# Editing a nanobody against a Corynebacterium protein-tyrosine-phosphatase

A surface rich in charged side chains and exposed backbone is comfortable in water, so a binder must replace the hydrogen bonds it displaces while covering the scattered nonpolar patches. That is the problem posed by this site on a Corynebacterium protein-tyrosine-phosphatase, where an acidic loop lies beside helices.

Target sequence: MADTKNHNGTNHNGPKTYSINFVCTGNICRSPMAEVMARQAIKDAGLATQVDIASCGIDGWHVGEGADERTVAELREIGLDGSDHVAQQFGPPAGDTDLFIAMDTGHRSTLIARGVDENRVALMRSFDPEAEDEPSVADPYYGGVDGFTRVRKEIEASLPGLIEHIQSQLD

Starting nanobody: QVQLQESGGGLVQAGGSLRLSCAASGSIENVLFMTWYRQAPGKQREWVATMTLLGREYYASSVEGRFTLSRDNAKNTVYLQMNSLKPEDTAVYYCNLRLVSGNYWGQGTQVTVSS

Predicted structure:
């Protein structure tokens, strides 16, 4: 990874900034859950003023809708509030994002096919040292409640590695 | 893409030591996880040790206290120092480097511990 351009809003060598965008299919299940959880983890690490966090979907089916009620329920189980989420679709404004975090390999492949540099796309579970090669967070939409709990736990396991990565990008 | 080459394996008596090296074809400063795995004949591959980007180290209970990770960013090399070796440590040892862009594996190096 050569030079990163995660700066501005500061005079003279002030603190660098970094932007991340979580990506799933509809931006109602997996990526809103990751966004809300990551925002809290970044806040807890003292990085909130340096990190811009968003999420989006590959498809536009749900643009303008809130998160799936099952996602909201899982977040509430850990004291977090997903009720303000508004689904949005991946598009040109997201092109200035430093790192896209794809929930599964299909999302990663689609982002690359749409012109995102592969060095700017990671799988969510790549930040989990116990996850195997090319690990996905499977779509819980058609499953039972256990699927949403699994998604939350997989995201939780990935957050420490993600925070380490962000810290390394901020110096 | 990053290519990896392990070295330092060999035959050693129980109680002895070896240092494995994993040399990368490019910089390792931004590697998310530097992990060693091993696979004994007829067994599944097992996790041995991981060093994170910021230097946290994790070890399987079977090797903790005997094995130590280190790295040399100037040489793009990750090391596994293996002390107090046991016959049970006999395996092919594999290095894995995980970057944002993907995972990279070495070819493996054989470690044989005789009693």
């Amino acid at each position: 990874m050569a030079d990163t351009k995660n700066h501005n809003g500061t005079n003279h060598n002030g603190p660098k900034t970094y932007s991340i965008n979580f990506v799933c299919t509809g931006n109602i299940c997996r990526s809103p859950m990751a966004e809300v959880m990551a925002r809290q983890a970044i806040k807890d690490a003292g990085l909130a003023t340096q990190v811009d966090i968003a999420s989006c979907g590959i498809d536009g089916w749900h643009v303008g809708e809130g998160a799936d009620e099952r996602t909201v329920a899982e977040l509430r189980e850990i004291g977090l509030d997903g009720s303000d989420h508004v689904a949005q679709q991946f598009g040109p404004p997201a092109g200035d994002t430093d790192l896209f975090i794809a929930m599964d390999t299909g999302h990663r492949s689609t982002l690359i096919a749409r012109g995102v540099d592969e060095n700017r796309v990671a799988l969510m579970r790549s930040f989990d040292p116990e996850a195997e090669d090319e690990p996905s967070v499977a779509d819980p939409y058609y499953g039972g409640v256990d699927g949403f709990t699994r998604v939350r736990k997989e995201i939780e396991a990935s957050l420490p590695g993600l925070i380490e990565h962000i810290q390394s990008q901020l110096d | 893409q990053v290519q990896l080459q392990e070295s330092g394996g060999g035959l050693v008596q129980a109680g002895g030591s070896l240092r494995l090296s994993c040399a990368a074809s490019g910089s390792i400063e931004n590697v998310l996880f530097m992990t060693w795995y091993r696979q004994a004949p007829g067994k599944q591959r097992e996790w041995v040790a991981t060093m994170t980007l910021l230097g946290r180290e994790y070890y399987a209970s079977s090797v903790e206290g005997r094995f130590t990770l280190s790295r040399d960013n100037a040489k793009n090399t990750v090391y596994l120092q293996m002390n107090s070796l046991k016959p049970e440590d006999t395996a092919v040892y594999y290095c894995n480097l995980r970057l944002v862009s993907g995972n990279y594996w070495g070819q493996g190096t054989q470690v044989t511990v005789s009693s």

All structures and binding outcomes here are computed, not measured. Residues are numbered sequentially along each chain, not by an antibody scheme, and belong to the binder unless assigned to the target. Each step edits the parent sequence, the best design so far; CDR1, CDR2 and CDR3 are its binding loops.

Step 1. Predicted affinity after L32I in CDR1 and L99R in CDR3 stands above that of the starting nanobody. Isoleucine keeps leucine's contact with target F127 but leaves target H165, while the long, polar arginine just reaches target N119. Elsewhere, Y37 gains a hydrogen bond to the target's A131 backbone, and S101 engages target E118 and N119. Both edits carry forward, their separate contributions unresolved.

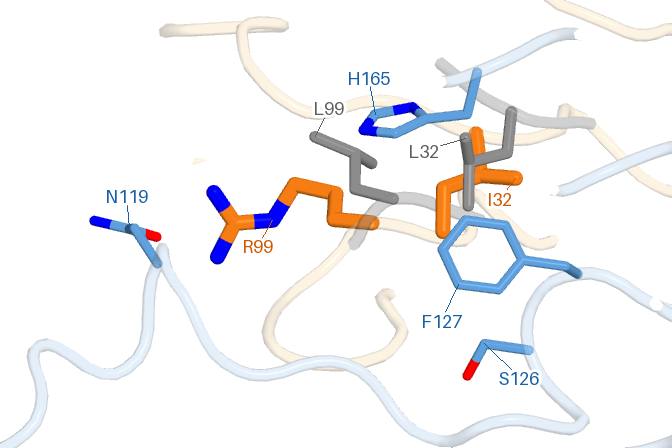
L32I and L99R near target N119, F127 and H165, with old side chains gray, new ones orange and target residues blue. Each close-up shows one of several predicted models, with close polar atoms joined by dashes; the text follows the consensus of the predictions, so the two can differ.

Step 2. According to the structural model, I32A with S101N greatly decreases binding. No reliable pose emerges, leaving only the old contacts as clues. Alanine may cover target F127 poorly, and asparagine may not fit where serine meets target E118 and N119.

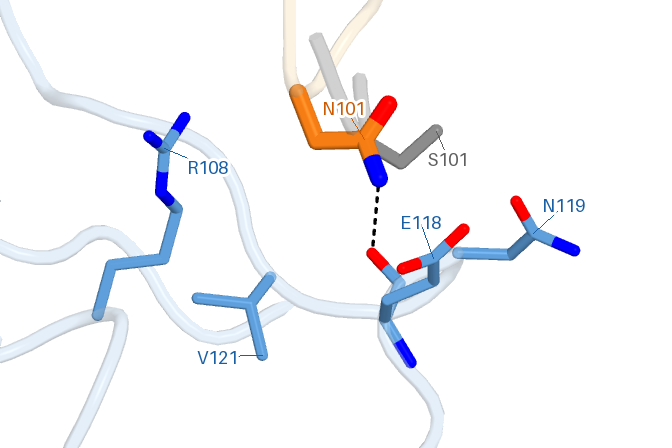
S101N beside target R108, E118, N119 and V121.

Step 3. Together, I32D, T52I and R98N are predicted to strongly disfavor binding. The variant cannot be placed with confidence, and each edit is suspect. Aspartate brings charge to target F127, isoleucine lacks the hydroxyl that bonds to target E164, and asparagine shortens a side chain that reaches the target backbone at S126, D128 and A131.

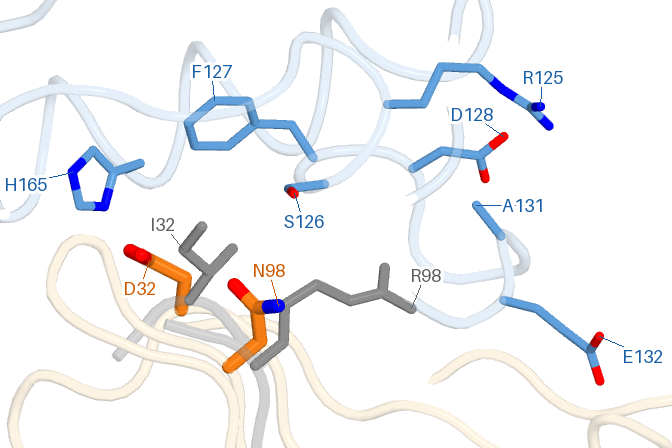
R98N and I32D laid onto the earlier pose, near target S126, F127, D128 and A131.

Step 4. With T52S in CDR2, computed affinity rises above that of the parent sequence. Serine keeps the hydrogen bond to target E164 while shedding threonine's packing against it. The hydroxyl appears to be the useful part, and the methyl group may crowd the site. The edit is kept.

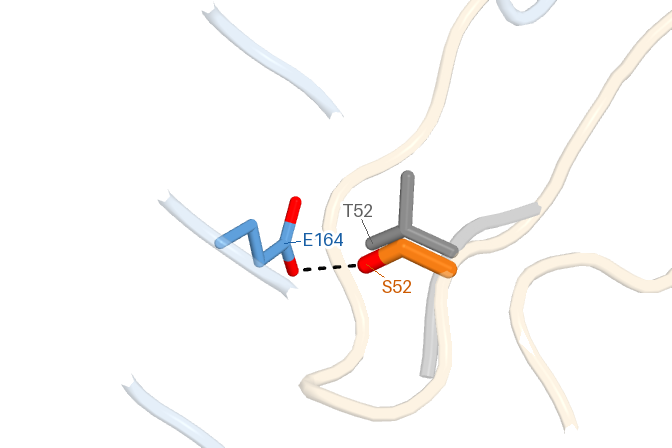
T52S beside target E164.

Step 5. The model has F33L, T50F and R98S sharply decreasing binding, and it finds no dependable pose. In the parent sequence, all three positions grip one target segment: F33 lies against its F127, D128 and P129, while T50 and R98 bond to its backbone. Losing an aromatic face, a hydroxyl and arginine's reach together plausibly releases that grip.

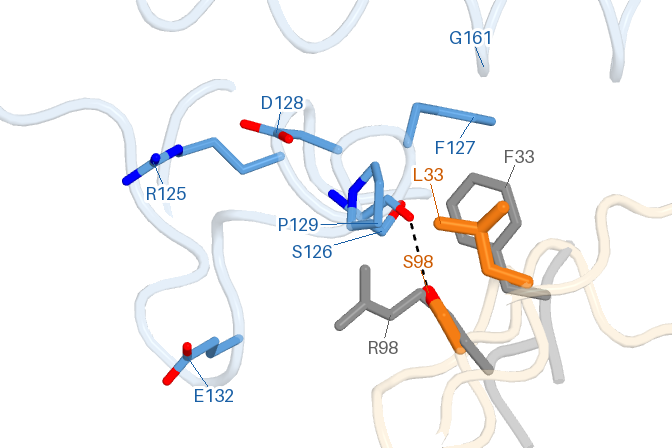
F33L and R98S near target S126, F127, D128 and P129.

Step 6. R98N alone, within CDR3, strongly disfavors predicted binding. The pose is again uncertain, but now a single edit is responsible. Arginine can donate hydrogen bonds across the backbone of target S126, D128 and A131, and its charge suits the acidic loop. Short, neutral asparagine probably cannot do that job.

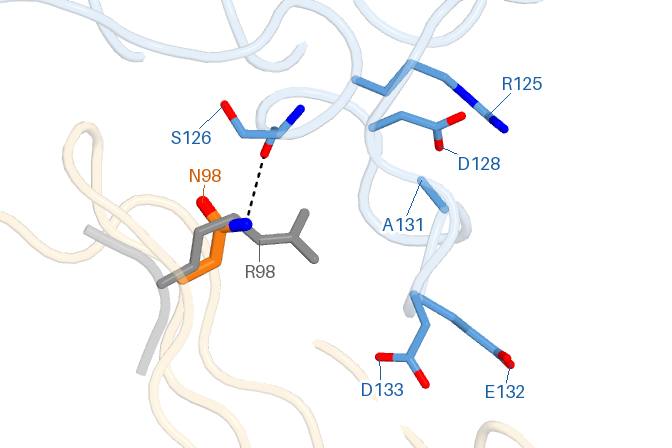
R98N near target S126, D128, A131 and D133.

Step 7. Expected affinity after G102L in CDR3 falls below that of the parent sequence. Glycine grazes target R108, whereas leucine finds no lasting partner, and V100 loses its packing on target N119. The loop may need glycine's small size or backbone freedom.

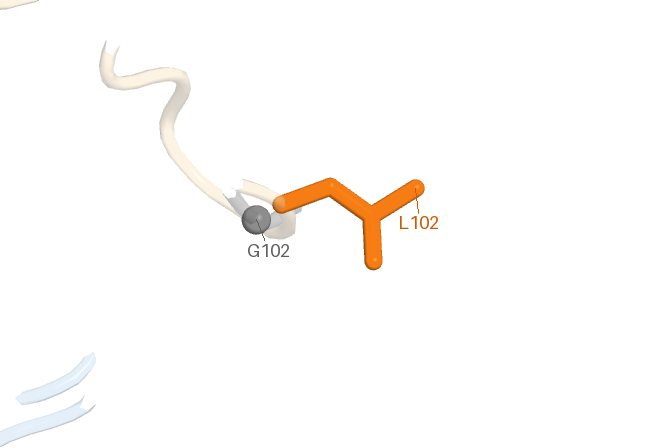
G102L, with no target residue close enough to draw.

Step 8. In the model, F33T with L54I greatly weakens binding and leaves the pose unresolved. Threonine removes the ring lying on target F127, D128 and P129, and isoleucine shifts the branch point of a side chain fitted against target E164, Q167 and S168. Either change could be responsible.

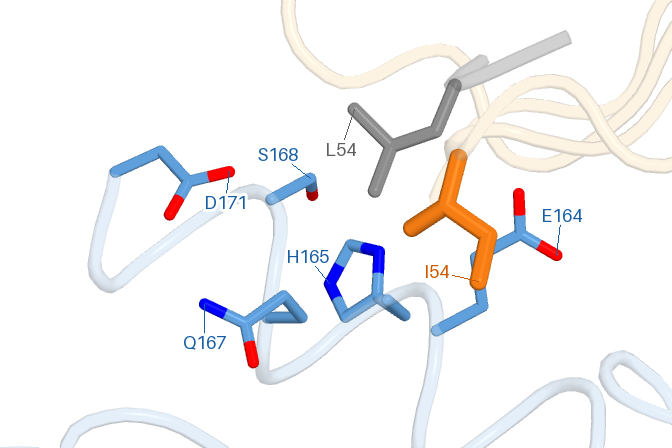
L54I laid onto the earlier pose, near target E164, Q167 and S168.

Step 9. Combining I32W, L54Q and G102W heavily disfavors computed binding. Without a trustworthy pose, the explanation is tentative. Tryptophans may be too bulky beside target F127 and within CDR3, while glutamine puts a polar group where leucine packs against the target helix.

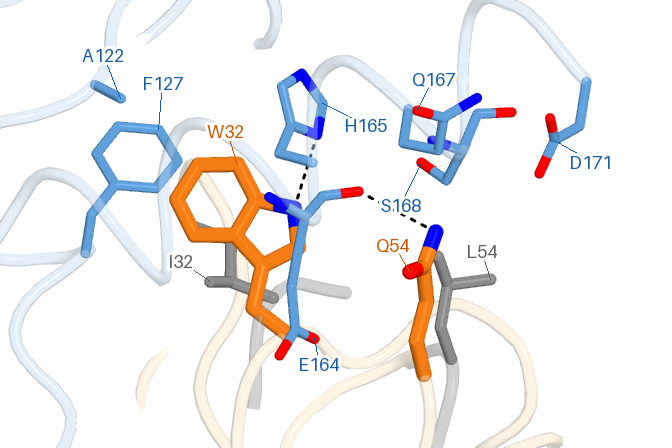
L54Q and I32W near target F127, E164, H165 and S168.

Step 10. After G55E in CDR2, predicted affinity sits below that of the parent sequence. Glycine's light contact with target E164 disappears, and neighboring L54 loses its packing on target S168. Repulsion between the glutamates, or strain from replacing glycine, could shift the loop.

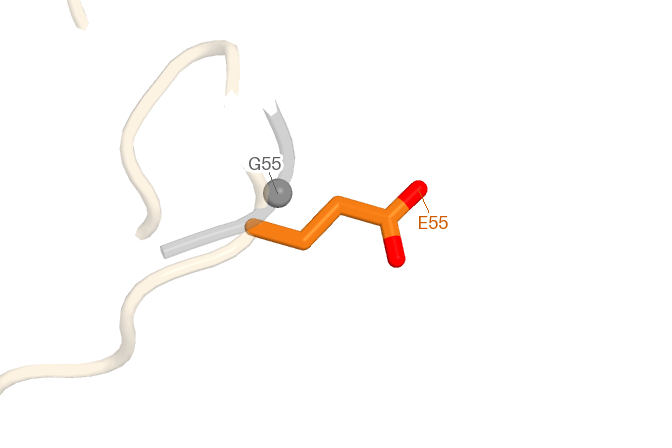
G55E, with no target residue near enough to show.

Step 11. According to the model, I28L with R56T greatly increases binding. R56 only brushes target E164 in the parent sequence, whereas threonine forms a hydrogen bond to it. Position 28 has no stable target contact either way, and W105 loses packing on target D133. The new hydroxyl is an appealing explanation, but an indirect effect of I28L cannot be excluded. Both edits carry forward.

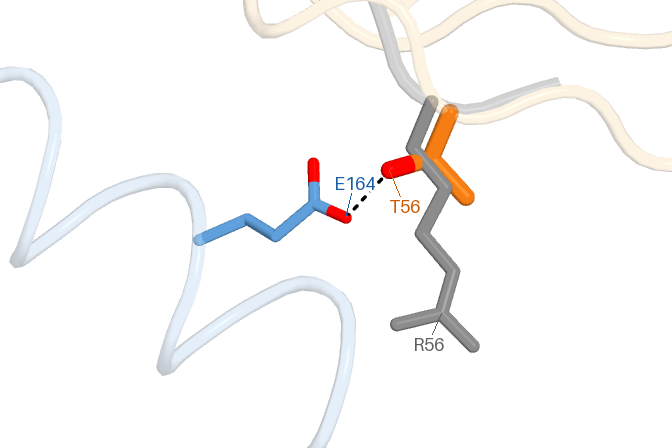
R56T beside target E164.

Step 12. S52Q, L53A and L54T within CDR2 strongly disfavor modelled binding. Glutamine rests against target E164 without serine's hydrogen bond, although T54 adds one, and A53 makes only glancing contacts. Farther away, Y37 and W47 lose their bonds to the target backbone at A131 and P129, and Y37 leaves target E132. The combination seems to disturb how the whole nanobody sits.

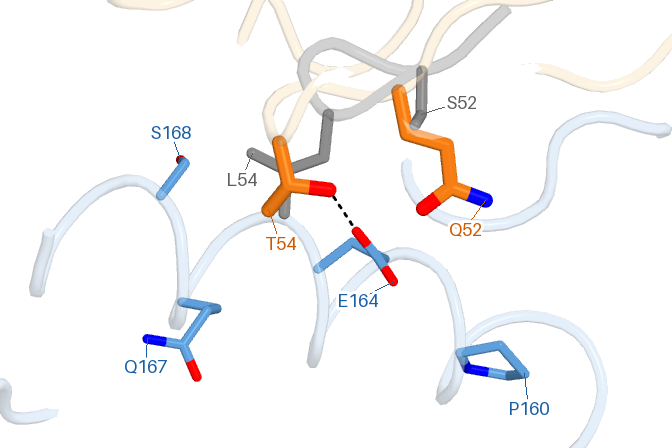
L54T and S52Q near target P160, E164, Q167 and S168.

Step 13. Predicted affinity after S101A stands about level with that of the parent sequence. Alanine still touches target E118, but a backbone hydrogen bond with target R108 and packing on target N119 disappear. Those contacts apparently add little overall. The parent sequence keeps serine.

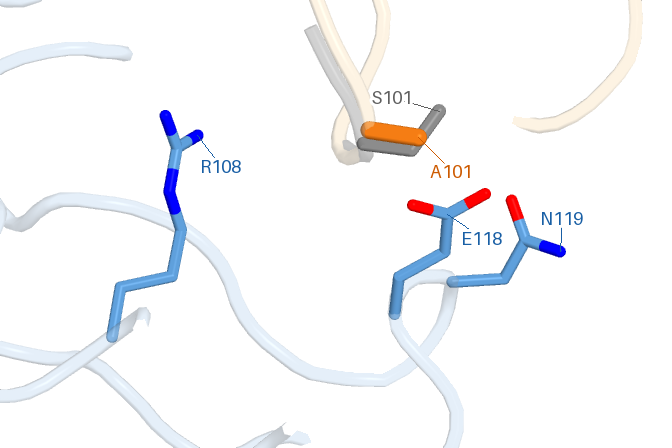
S101A beside target R108, E118 and N119.

Step 14. The model finds that E29I in CDR1 decreases binding. Neither side chain holds a contact with the target. L54 loses packing on target Q167 while W105 regains it on target D133, an exchange that does not clearly explain the result.

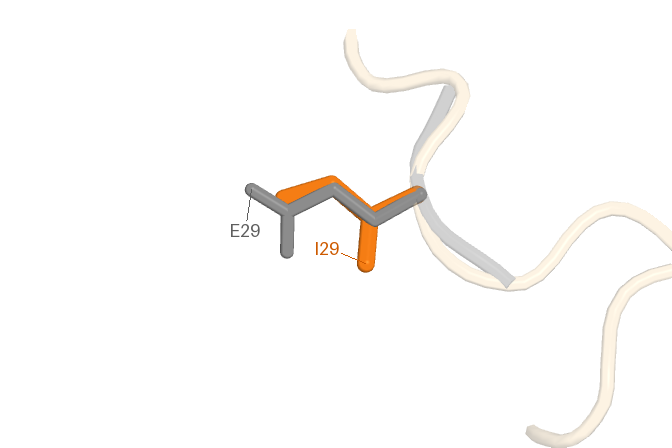
E29I, with no target residue within drawing range.

Step 15. I32L, which restores the starting residue, disfavors predicted binding. Leucine reaches target S126 and H165 as well as F127, and R98 and N103 gain hydrogen bonds. However, target E132 loses its salt bridge with R45 and its packing with Y37, and L54 leaves target Q167. Isoleucine may seat the binder better despite touching less.

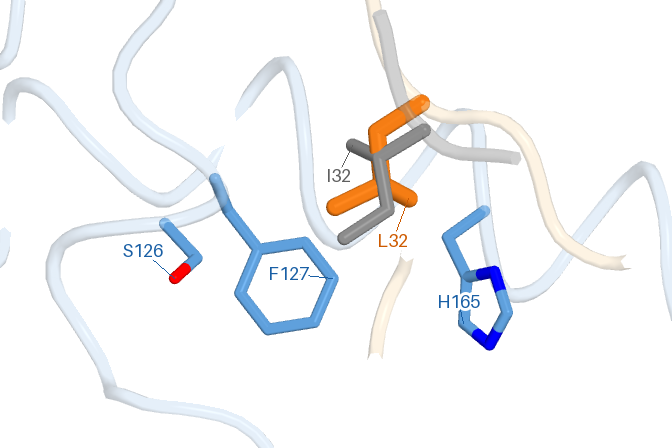
I32L beside target S126, F127 and H165.

Step 16. Computed affinity after S52H and L54M lies far below that of the parent sequence. Histidine leans on target E164 but bonds to the target's H165 backbone instead, and methionine retains only leucine's contact with target S168. A looser hold on target E164 is a plausible cause.

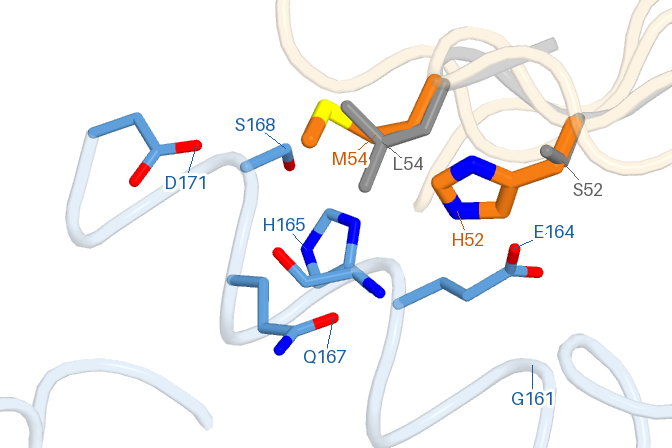
L54M and S52H near target E164, H165, Q167 and S168.

Step 17. According to the model, E29I, M34R and L53N together increase binding. I29 now grazes target N119, position 34 stays out of steady contact, and N53 brushes target S168 as leucine does. These contacts do not explain the gain. Since E29I alone is unfavorable in step 14, its companions presumably offset or alter its effect. All three edits are kept.

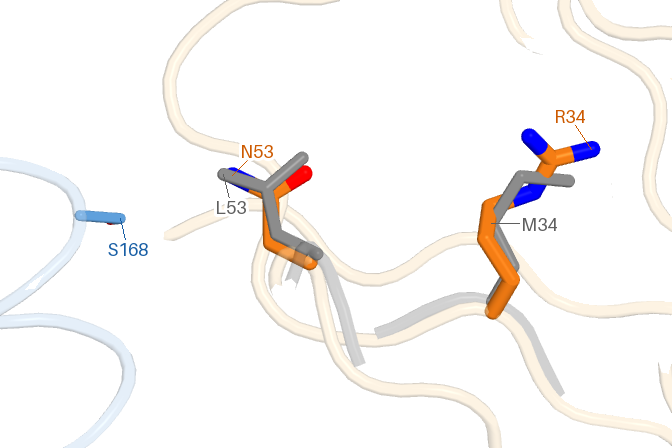
L53N and M34R, with target S168.

The best design overall comes from step 17 and carries I28L, E29I, L32I, M34R, T52S, L53N, R56T and L99R. Its interface is confidently modelled, and its predicted binding is far better than that of the starting nanobody.

Final sequence: QVQLQESGGGLVQAGGSLRLSCAASGSLINVIFRTWYRQAPGKQREWVATMSNLGTEYYASSVEGRFTLSRDNAKNTVYLQMNSLKPEDTAVYYCNLRRVSGNYWGQGTQVTVSS

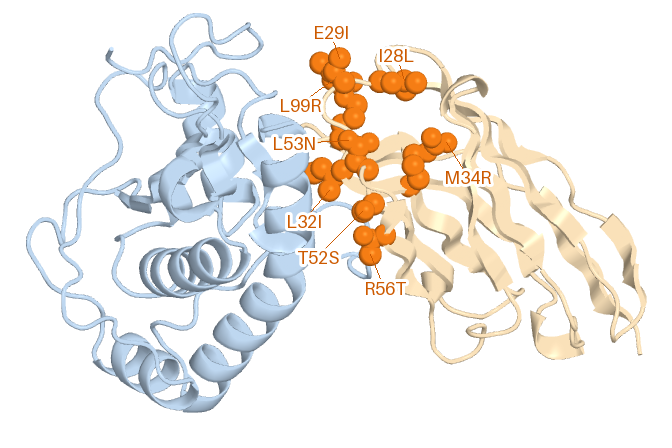
The final complex, with the target pale blue, the binder pale orange and side chains that differ from the start as orange spheres.

The predictions favor a binder that holds both the target's acidic loop and its helix around E164. At the loop, the clearest requirement is arginine at 98, bonding to exposed backbone. Y37, R45, W47, T50, N103 and W105 add polar contacts there, though none is tested alone. Against target F127, isoleucine is preferred to leucine at 32, beside an aromatic F33. At the helix, the favored arrangement surrounds target E164 with hydroxyls from S52, T56 and Y58, with L54 packed alongside. Support for F33, L54 and T56 comes only from combined edits, and Y58 is untested.

Position 101 tolerates alanine, but the predictions argue against shortening R98, placing glutamate at 55 or leucine at 102, and combinations that enlarge residue 52 or make residue 32 tiny, charged or bulky. They also favor judging each edit across the whole interface, since a contact gained locally can accompany losses elsewhere.